The target is a cupin type-2 domain-containing protein from unclassified Bacillota.

Target sequence: MAEIETKPASLFRRFDPHAYRWDGVELEEYKLHQGQHPGEGWKDITRQVVAGRHGEPCAFRVRYFEVGPGGHSSLEKHEHIHIVMTLRGKGRVIIGDDVFETQPFDVMYVPPMTPHQFVNDGDEPFGFVCVVDADRDRPQPLSPEELARLKANPATAAVMRA

Starting minibinder sequence: SEIERRLREFIRDTRDLLQDLKDFIAEYYEEDITDESFELFRKLRRRMMRINKEAFLIRGAIERNPEARELLRESRKLMNKISRKYDSSI

Computed backbone of the complex, before any changes:
């Protein structure tokens, strides 16, 4: 019985375009609190942590998120940044006071403490890969003043979800 | 030797981390996330990252040591369990 692997299983991960899955990467819910409290401010998102969960000694995480039709992320902010690349479908993204329509291979930068939300108003999956620091702060909700500002801005008001 | 010293330190540090991961789960995992529990999670995550780096650097020695292998495996398992709950941002 073999006791030692000669190479880590995570060196290479085959992608299955039909399942939209990477080999050996767990499919997770975006957040665990959804099923207990309606109105937690997110809907229909799964996560695949493609790098950083299998012993890689990296200072970052690479995560794939997929937002189902009508789904959306939480509207939040935090000190750590995101670098995001769209891989699948189309979506609308709030970054600060701006709204961007995104499609595959577009790249987005979410600066520190910048409100953001990923929204899928379409009827096809919207998927993106996100790179973040491994050592990062907890997400924060927006202040009442920040929420009021986004609600007063026609562009963000039309997109934002609760 | 240097490798033997690093392996001894690795085993000690991983055993300590594993115990702290078990203690964290017992005390906090079923509770709501608070600022305090999140900061403890961040500390555990930083320790696991340092352990993973050393594990790669001395991987030959670890592979030959059953205790080191098991401590690493179990620590990674528990760290991932906590992370599935505590990593909640996009």
């Amino acid at each position: 019985m073999a006791e030692i692997e000669t190479k880590p299983a995570s060196l290479f991960r085959r992608f299955d375009p039909h399942a939209y899955r990477w080999d050996g990467v767990e499919l997770e819910e975006y957040k665990l609190h959804q099923g207990q409290h309606p109105g937690e401010g997110w809907k229909d998102i799964t996560r695949q942590v493609v790098a950083g969960r299998h012993g890689e000694p990296c200072a970052f995480r690479v995560r794939y998120f997929e937002v189902g039709p009508g789904g959306h992320s939480s509207l939040e902010k935090h000190e750590h940044i995101h670098i995001v690349m769209t891989l699948r479908g189309k979506g609308r993204v709030i970054i600060g006071d701006d709204v961007f329509e995104t499609q595959p291979f577009d790249v987005m930068y979410v600066p520190p403490m910048t409100p953001h939300q990923f929204v899928n108003d379409g009827d096809e999956p919207f998927g993106f890969v996100c790179v973040v620091d491994a050592d990062r702060d907890r997400p924060q909700p927006l202040s009442p003043e920040e929420l009021a500002r986004l609600k007063a801005n026609p562009a963000t008001a039309a997109v934002m979800r609760a | 030797s240097e490798i033997e010293r690093r392996l001894r330190e690795f085993i000690r540090d991983t055993r300590d981390l594993l115990q702290d991961l078990k203690d964290f789960i017992a005390e906090y995992y079923e509770e709501d996330i608070t600022d305090e529990s999140f900061e403890l999670f961040r500390k555990l995550r930083r320790r696991m990252m340092r352990i993973n780096k050393e594990a790669f650097l001395i991987r030959g020695a670890i592979e030959r040591n059953p205790e080191a292998r098991e401590l690493l495996r179990e620590s990674r398992k528990l760290m991932n369990k906590i992370s599935r709950k505590y990593d909640s941002s996009i």

All structures and outcomes below are model predictions, and none has been measured experimentally.

K53R is predicted to be neutral. In helix 2 of the binder, arginine rests against target P57 just as lysine does, so either long side chain appears to serve. The starting design remains the running best.

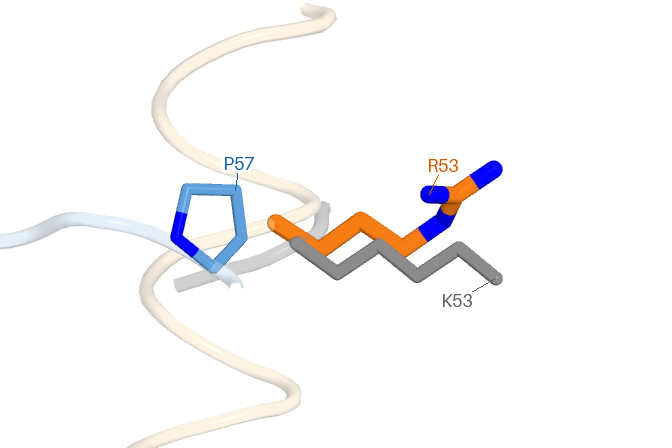
K53R beside target P57, with the old side chain in gray, the new one in orange and target residues in blue. Each close-up shows one of several predicted models, with close polar atoms joined by dashes; the discussion ignores those that don't recur across predictions.

D87N is predicted to be harmful and is dropped. This residue in the binder's C-terminal loop keeps its backbone hydrogen bond to target R47, but its salt bridge with target R136 becomes a hydrogen bond. Binder I90 also loses backbone hydrogen bonds to target H78 and H116. The negative charge probably helps seat the loop among the target's arginines.

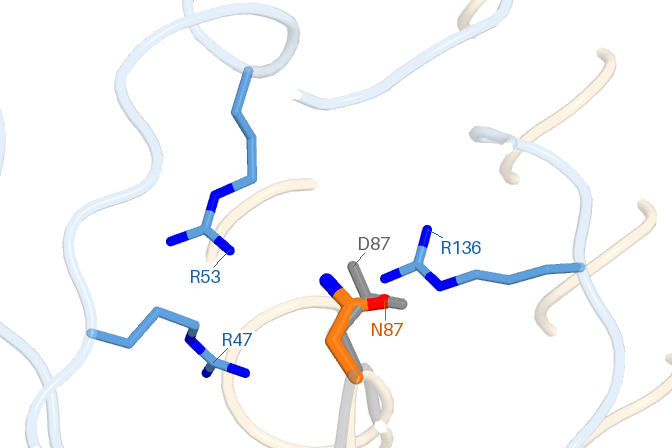
D87N with target R47, R53 and R136.

S83E outperforms the running best in silico. The serine in helix 3 only grazes target R47 and R53, whereas glutamate lies along target R53 and forms a salt bridge with target R61. Its added reach and complementary charge likely explain the gain. S83E is carried forward.

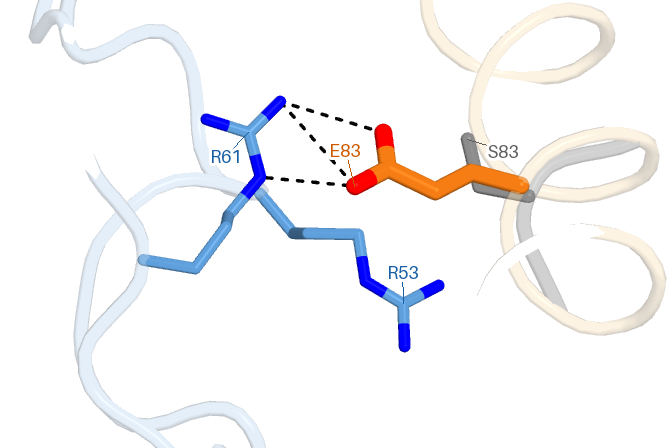
S83E with target R53 and R61.

S88A is predicted to be harmless. Alanine in the C-terminal loop still touches target K31, although the backbone hydrogen bond to that residue is lost. The serine hydroxyl seems dispensable, but the mutation adds nothing and is not kept.

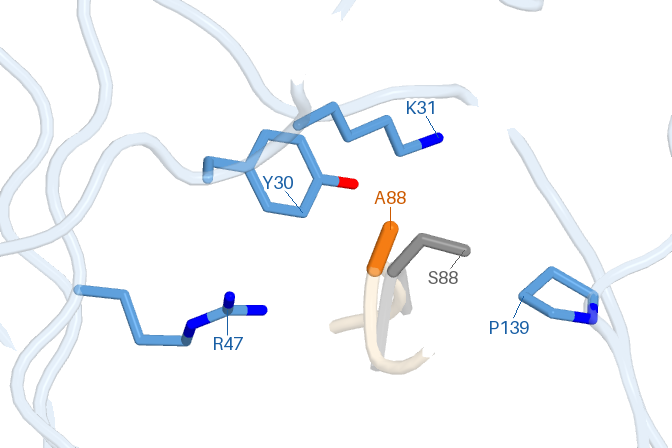
S88A with target Y30, K31, R47 and P139.

R46A+R84K leaves predicted binding about the same and is not adopted. In helix 2, alanine gives up the salt bridge with target D135, which binder R45 takes over. In helix 3, K84 keeps the contacts with target E28 and R47, gains a salt bridge with target E26 and avoids the like charge of target R53. These changes may offset one another.

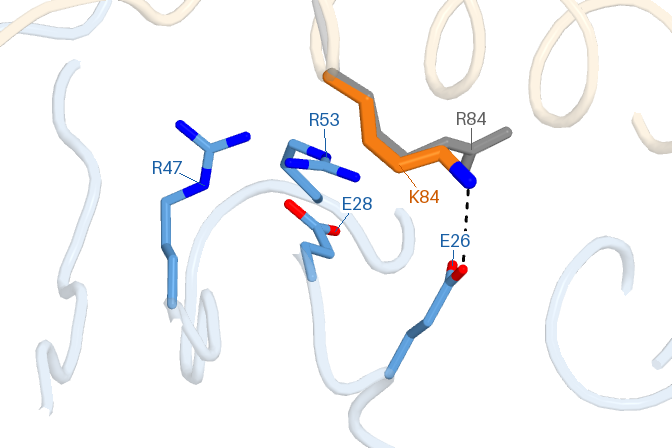
R84K with target E26, E28, R47 and R53.

I90L is predicted to be neutral, and isoleucine stays. At the binder's C-terminus, leucine fills the same pocket of target Y30, F65, S73, F118 and F128, while losing contact with target I45 and a backbone hydrogen bond to target H78. This largely aromatic pocket appears to accept either branched hydrophobic side chain.

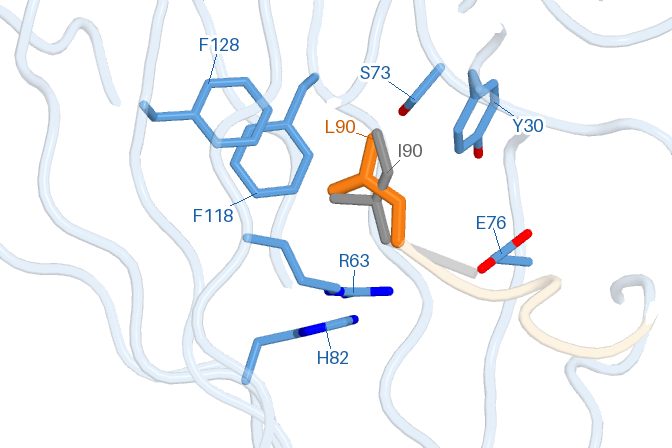
I90L with target Y30, R63, S73, E76, H82, F118 and F128.

With R76E, predicted binding is essentially unchanged. The helix 3 arginine only brushes target T6, K7 and G55, and glutamate only brushes G55. So peripheral a position probably cares little about charge. The mutation is not kept.

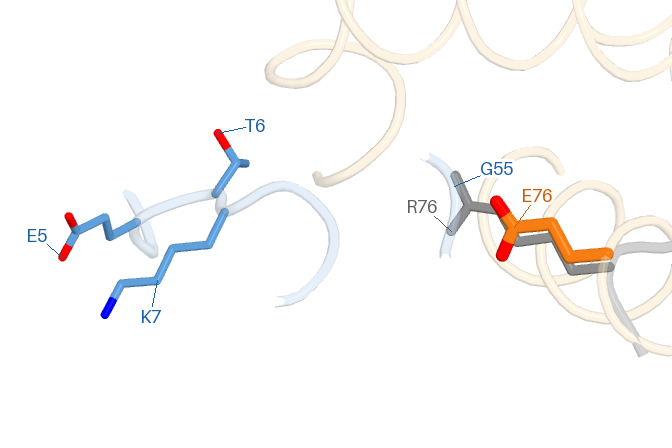
R76E with target E5, T6, K7 and G55.

R73D+S89Y is expected to be a weaker binder and is discarded. Position 73 in helix 3 makes little contact as either residue. In the C-terminal loop, S89 hydrogen bonds to target H80 and, through its backbone, to target R63; tyrosine loses these bonds and merely skims target K31, R138 and P139. Binder I90 also loses its contacts with target Y30 and H82. The ring may be too bulky for this polar site, although the mutations are not tested separately.

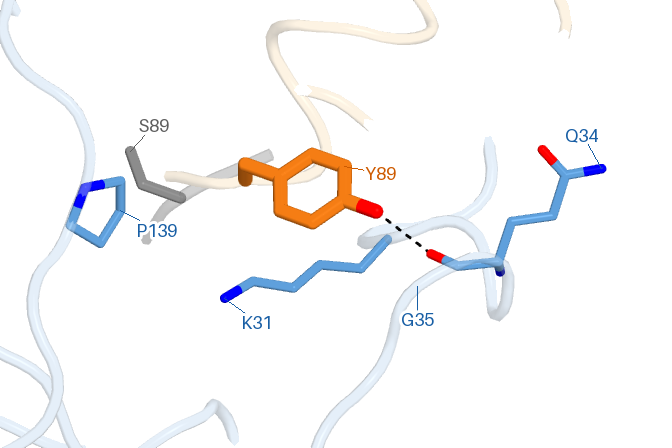
S89Y with target K31, Q34, G35 and P139, with the old binder superimposed on the new pose.

For L72I+E83I, predicted binding is far weaker, and both helix 3 mutations are dropped. I72 loses the leucine's contact with target T6. I83 still lies against target R53 but cannot form the salt bridge with target R61, and binder N80 and R84 lose hydrogen bonds to target R53 and R47, respectively. The missing charge is a plausible cause, though L72I may contribute.

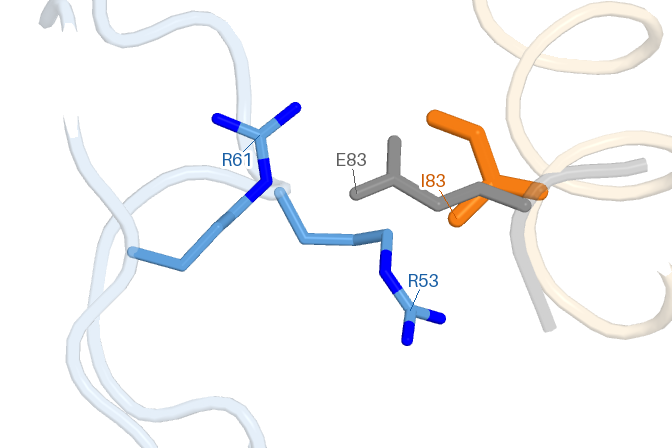
E83I with target R53 and R61.

S88I+S89D is predicted to be beneficial. In the C-terminal loop, I88 keeps the contact with target K31 and extends to target P139. D89 retains the serine's hydrogen bonds and adds salt bridges with target R63 and R136, and both new residues form backbone hydrogen bonds to target Y30. A small acid appears well suited to this basic site, but the gain belongs to the pair. Both mutations join the running best.

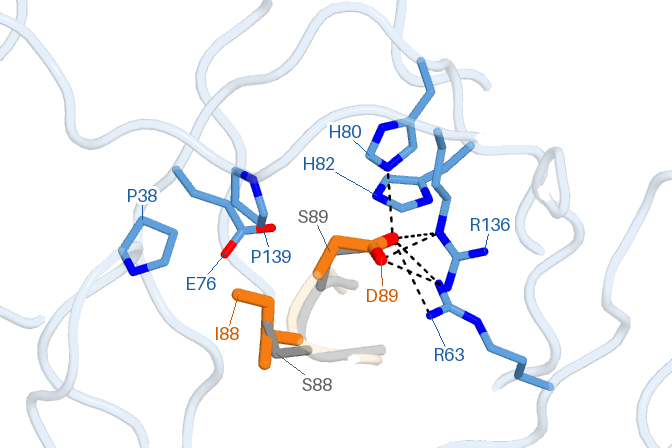
S88I+S89D with target P38, R63, E76, H80, H82, R136 and P139.

L72Y+R76I performs about as well as the running best in silico and is not retained. In helix 3, Y72 comes just within reach of target G55, while I76 trades the arginine's contact with G55 for glancing ones with target R53 and G55. Neither hydrophobic side chain seems to find a surface to bury against.

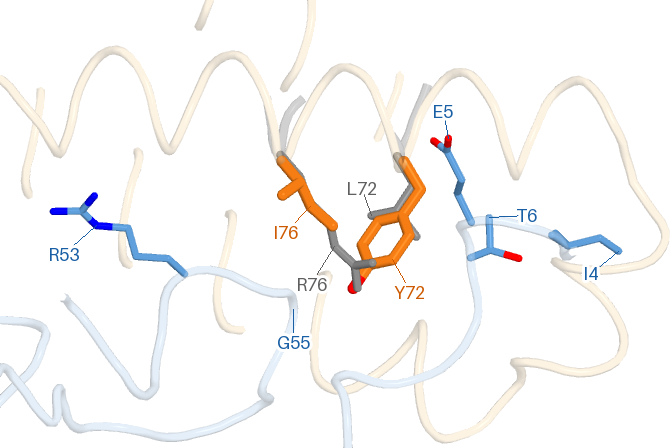
L72Y+R76I with target I4, E5, T6, R53 and G55.

F56Y is predicted to be harmless but is not kept. The helix 2 phenylalanine has only marginal contact with target P57, and tyrosine has no lasting contact, so the added hydroxyl appears to find no partner.

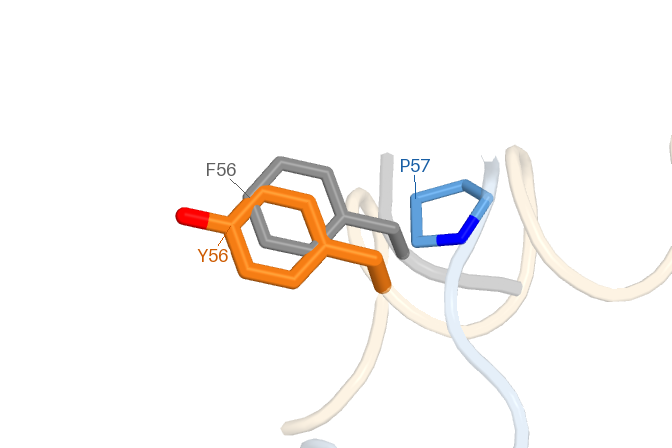
F56Y beside target P57.

With M49P, predicted binding is stronger, and the mutation is carried forward. In helix 2, methionine touches target A59, whereas proline sits against target P57, and binder F56 gains contact with target P8. Proline usually disrupts helices, so a local adjustment may improve the fit here, but the contacts alone do not explain the gain.

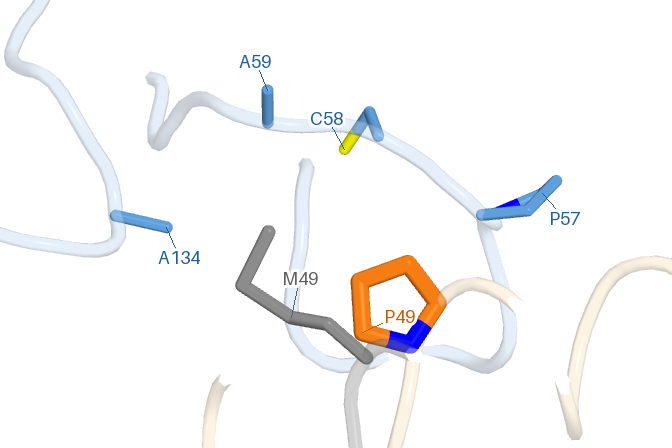
M49P with target P57, C58, A59 and A134.

N80L+D89I underperforms by a wide margin in silico and is discarded. In helix 3, leucine stays against target R53 but cannot hydrogen bond to its backbone. In the loop, I89 keeps only the contact with target P139, losing the salt bridges with target R63 and R136 and the hydrogen bond to target H80. Binder D87 also loses its salt bridge with target R63. Both sites seem to need polar groups, though the damage cannot be assigned to either mutation.

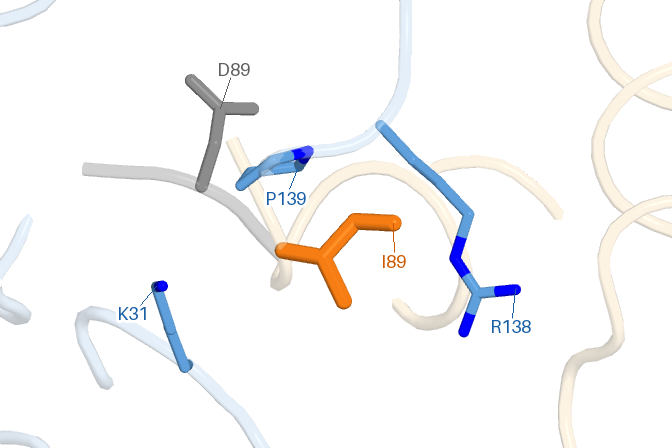
D89I with target K31, R138 and P139, with the old binder superimposed on the new pose.

F56E+I88L is predicted to be neutral and is not adopted. Glutamate in helix 2 touches target P8 as phenylalanine does, suggesting that the ring is unnecessary. In the loop, L88 loses contact with target K31 but keeps target P139 and makes a backbone hydrogen bond to target Y30.

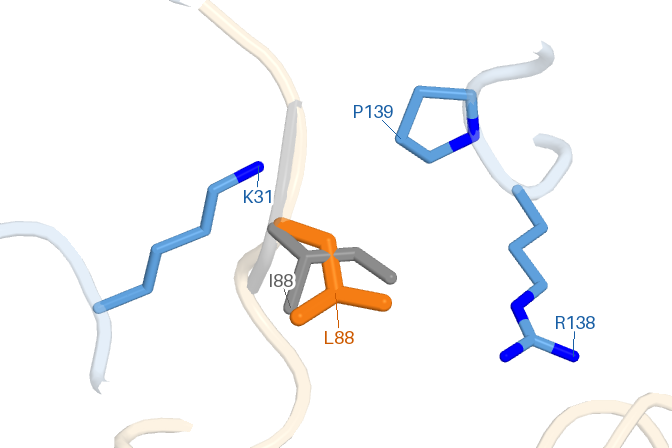
I88L with target K31, R138 and P139.

E83Y is predicted to be strongly deleterious, and glutamate stays. Tyrosine still lies along target R53, but a hydrogen bond replaces the salt bridge with target R61. Nearby in helix 3, N80 loses its hydrogen bond to target R53, and R84 its contacts with target E28 and R47. This single mutation suggests that a bulky, uncharged residue here both forfeits the charge pair and unsettles its neighbors, consistent with the E83I double mutant.

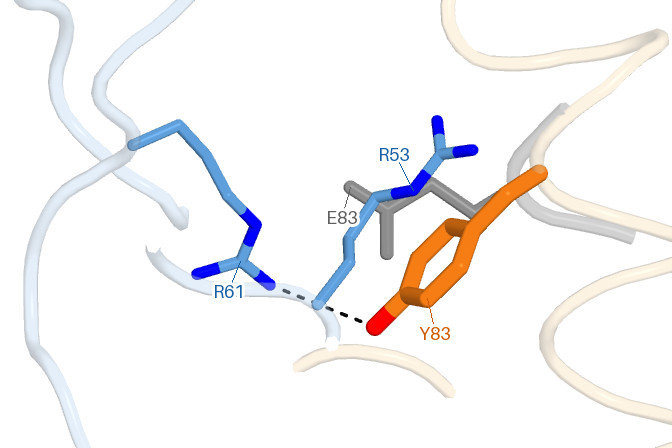
E83Y with target R53 and R61.

F38Y makes no clear difference to predicted binding and is not kept. The helix 2 ring still rests on target D137 and R138, and tyrosine adds a hydrogen bond to the backbone of target R136. That bond may do little more than replace one to water.

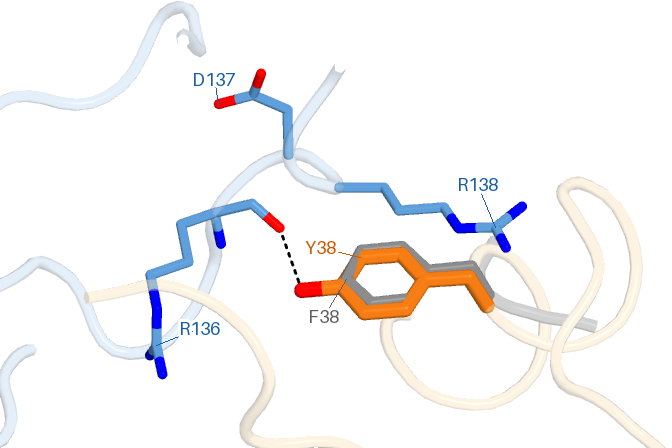
F38Y with target R136, D137 and R138.

The best design overall carries M49P+S83E+S88I+S89D. It has a confidently modelled interface and is expected to be a much stronger binder than the starting design.

Final sequence: SEIERRLREFIRDTRDLLQDLKDFIAEYYEEDITDESFELFRKLRRRMPRINKEAFLIRGAIERNPEARELLRESRKLMNKIERKYDIDI

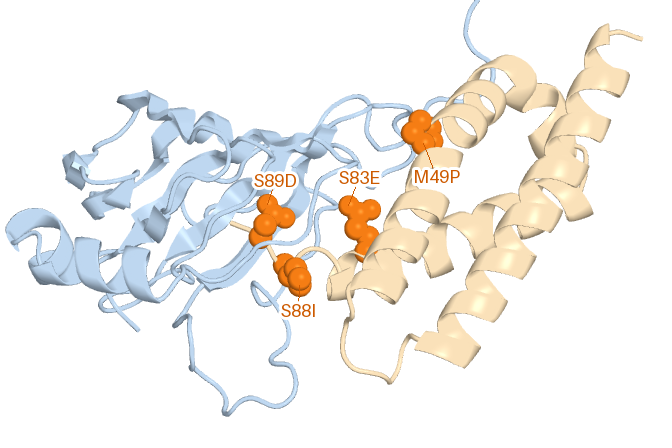
The final complex, with the target in pale blue, the binder in pale orange and side chains that differ from the start as orange spheres.

Against this target, the predictions favor acidic side chains that reach its arginines: binder E83 for target R61, D87 for target R47, R63 and R136, and D89 for target R63 and R136. They favor keeping isoleucine or leucine at binder position 90, in the pocket around target Y30, F65 and F128, with its backbone hydrogen bonded to target E76, H82 and H116. Either residue also serves at binder position 88, against target P139.

The helices supply the remaining support. Proline is favored over methionine at binder position 49, beside target P57, and either aromatic residue tried at 38 covers target D137 and R138. Binder N80 bonds to the backbone of target R53, and a basic residue at 84 faces target E26 and E28. Binder D35 and R42 pair with target R138 and D135, respectively, although neither is varied here.

Binder positions 53, 56 and 76 tolerate the substitutions tried but offer no predicted gain. The predictions argue against removing the charge at 83 or 87, against bulky uncharged side chains at 83 and, on the evidence of double mutants alone, against large or hydrophobic residues at 89.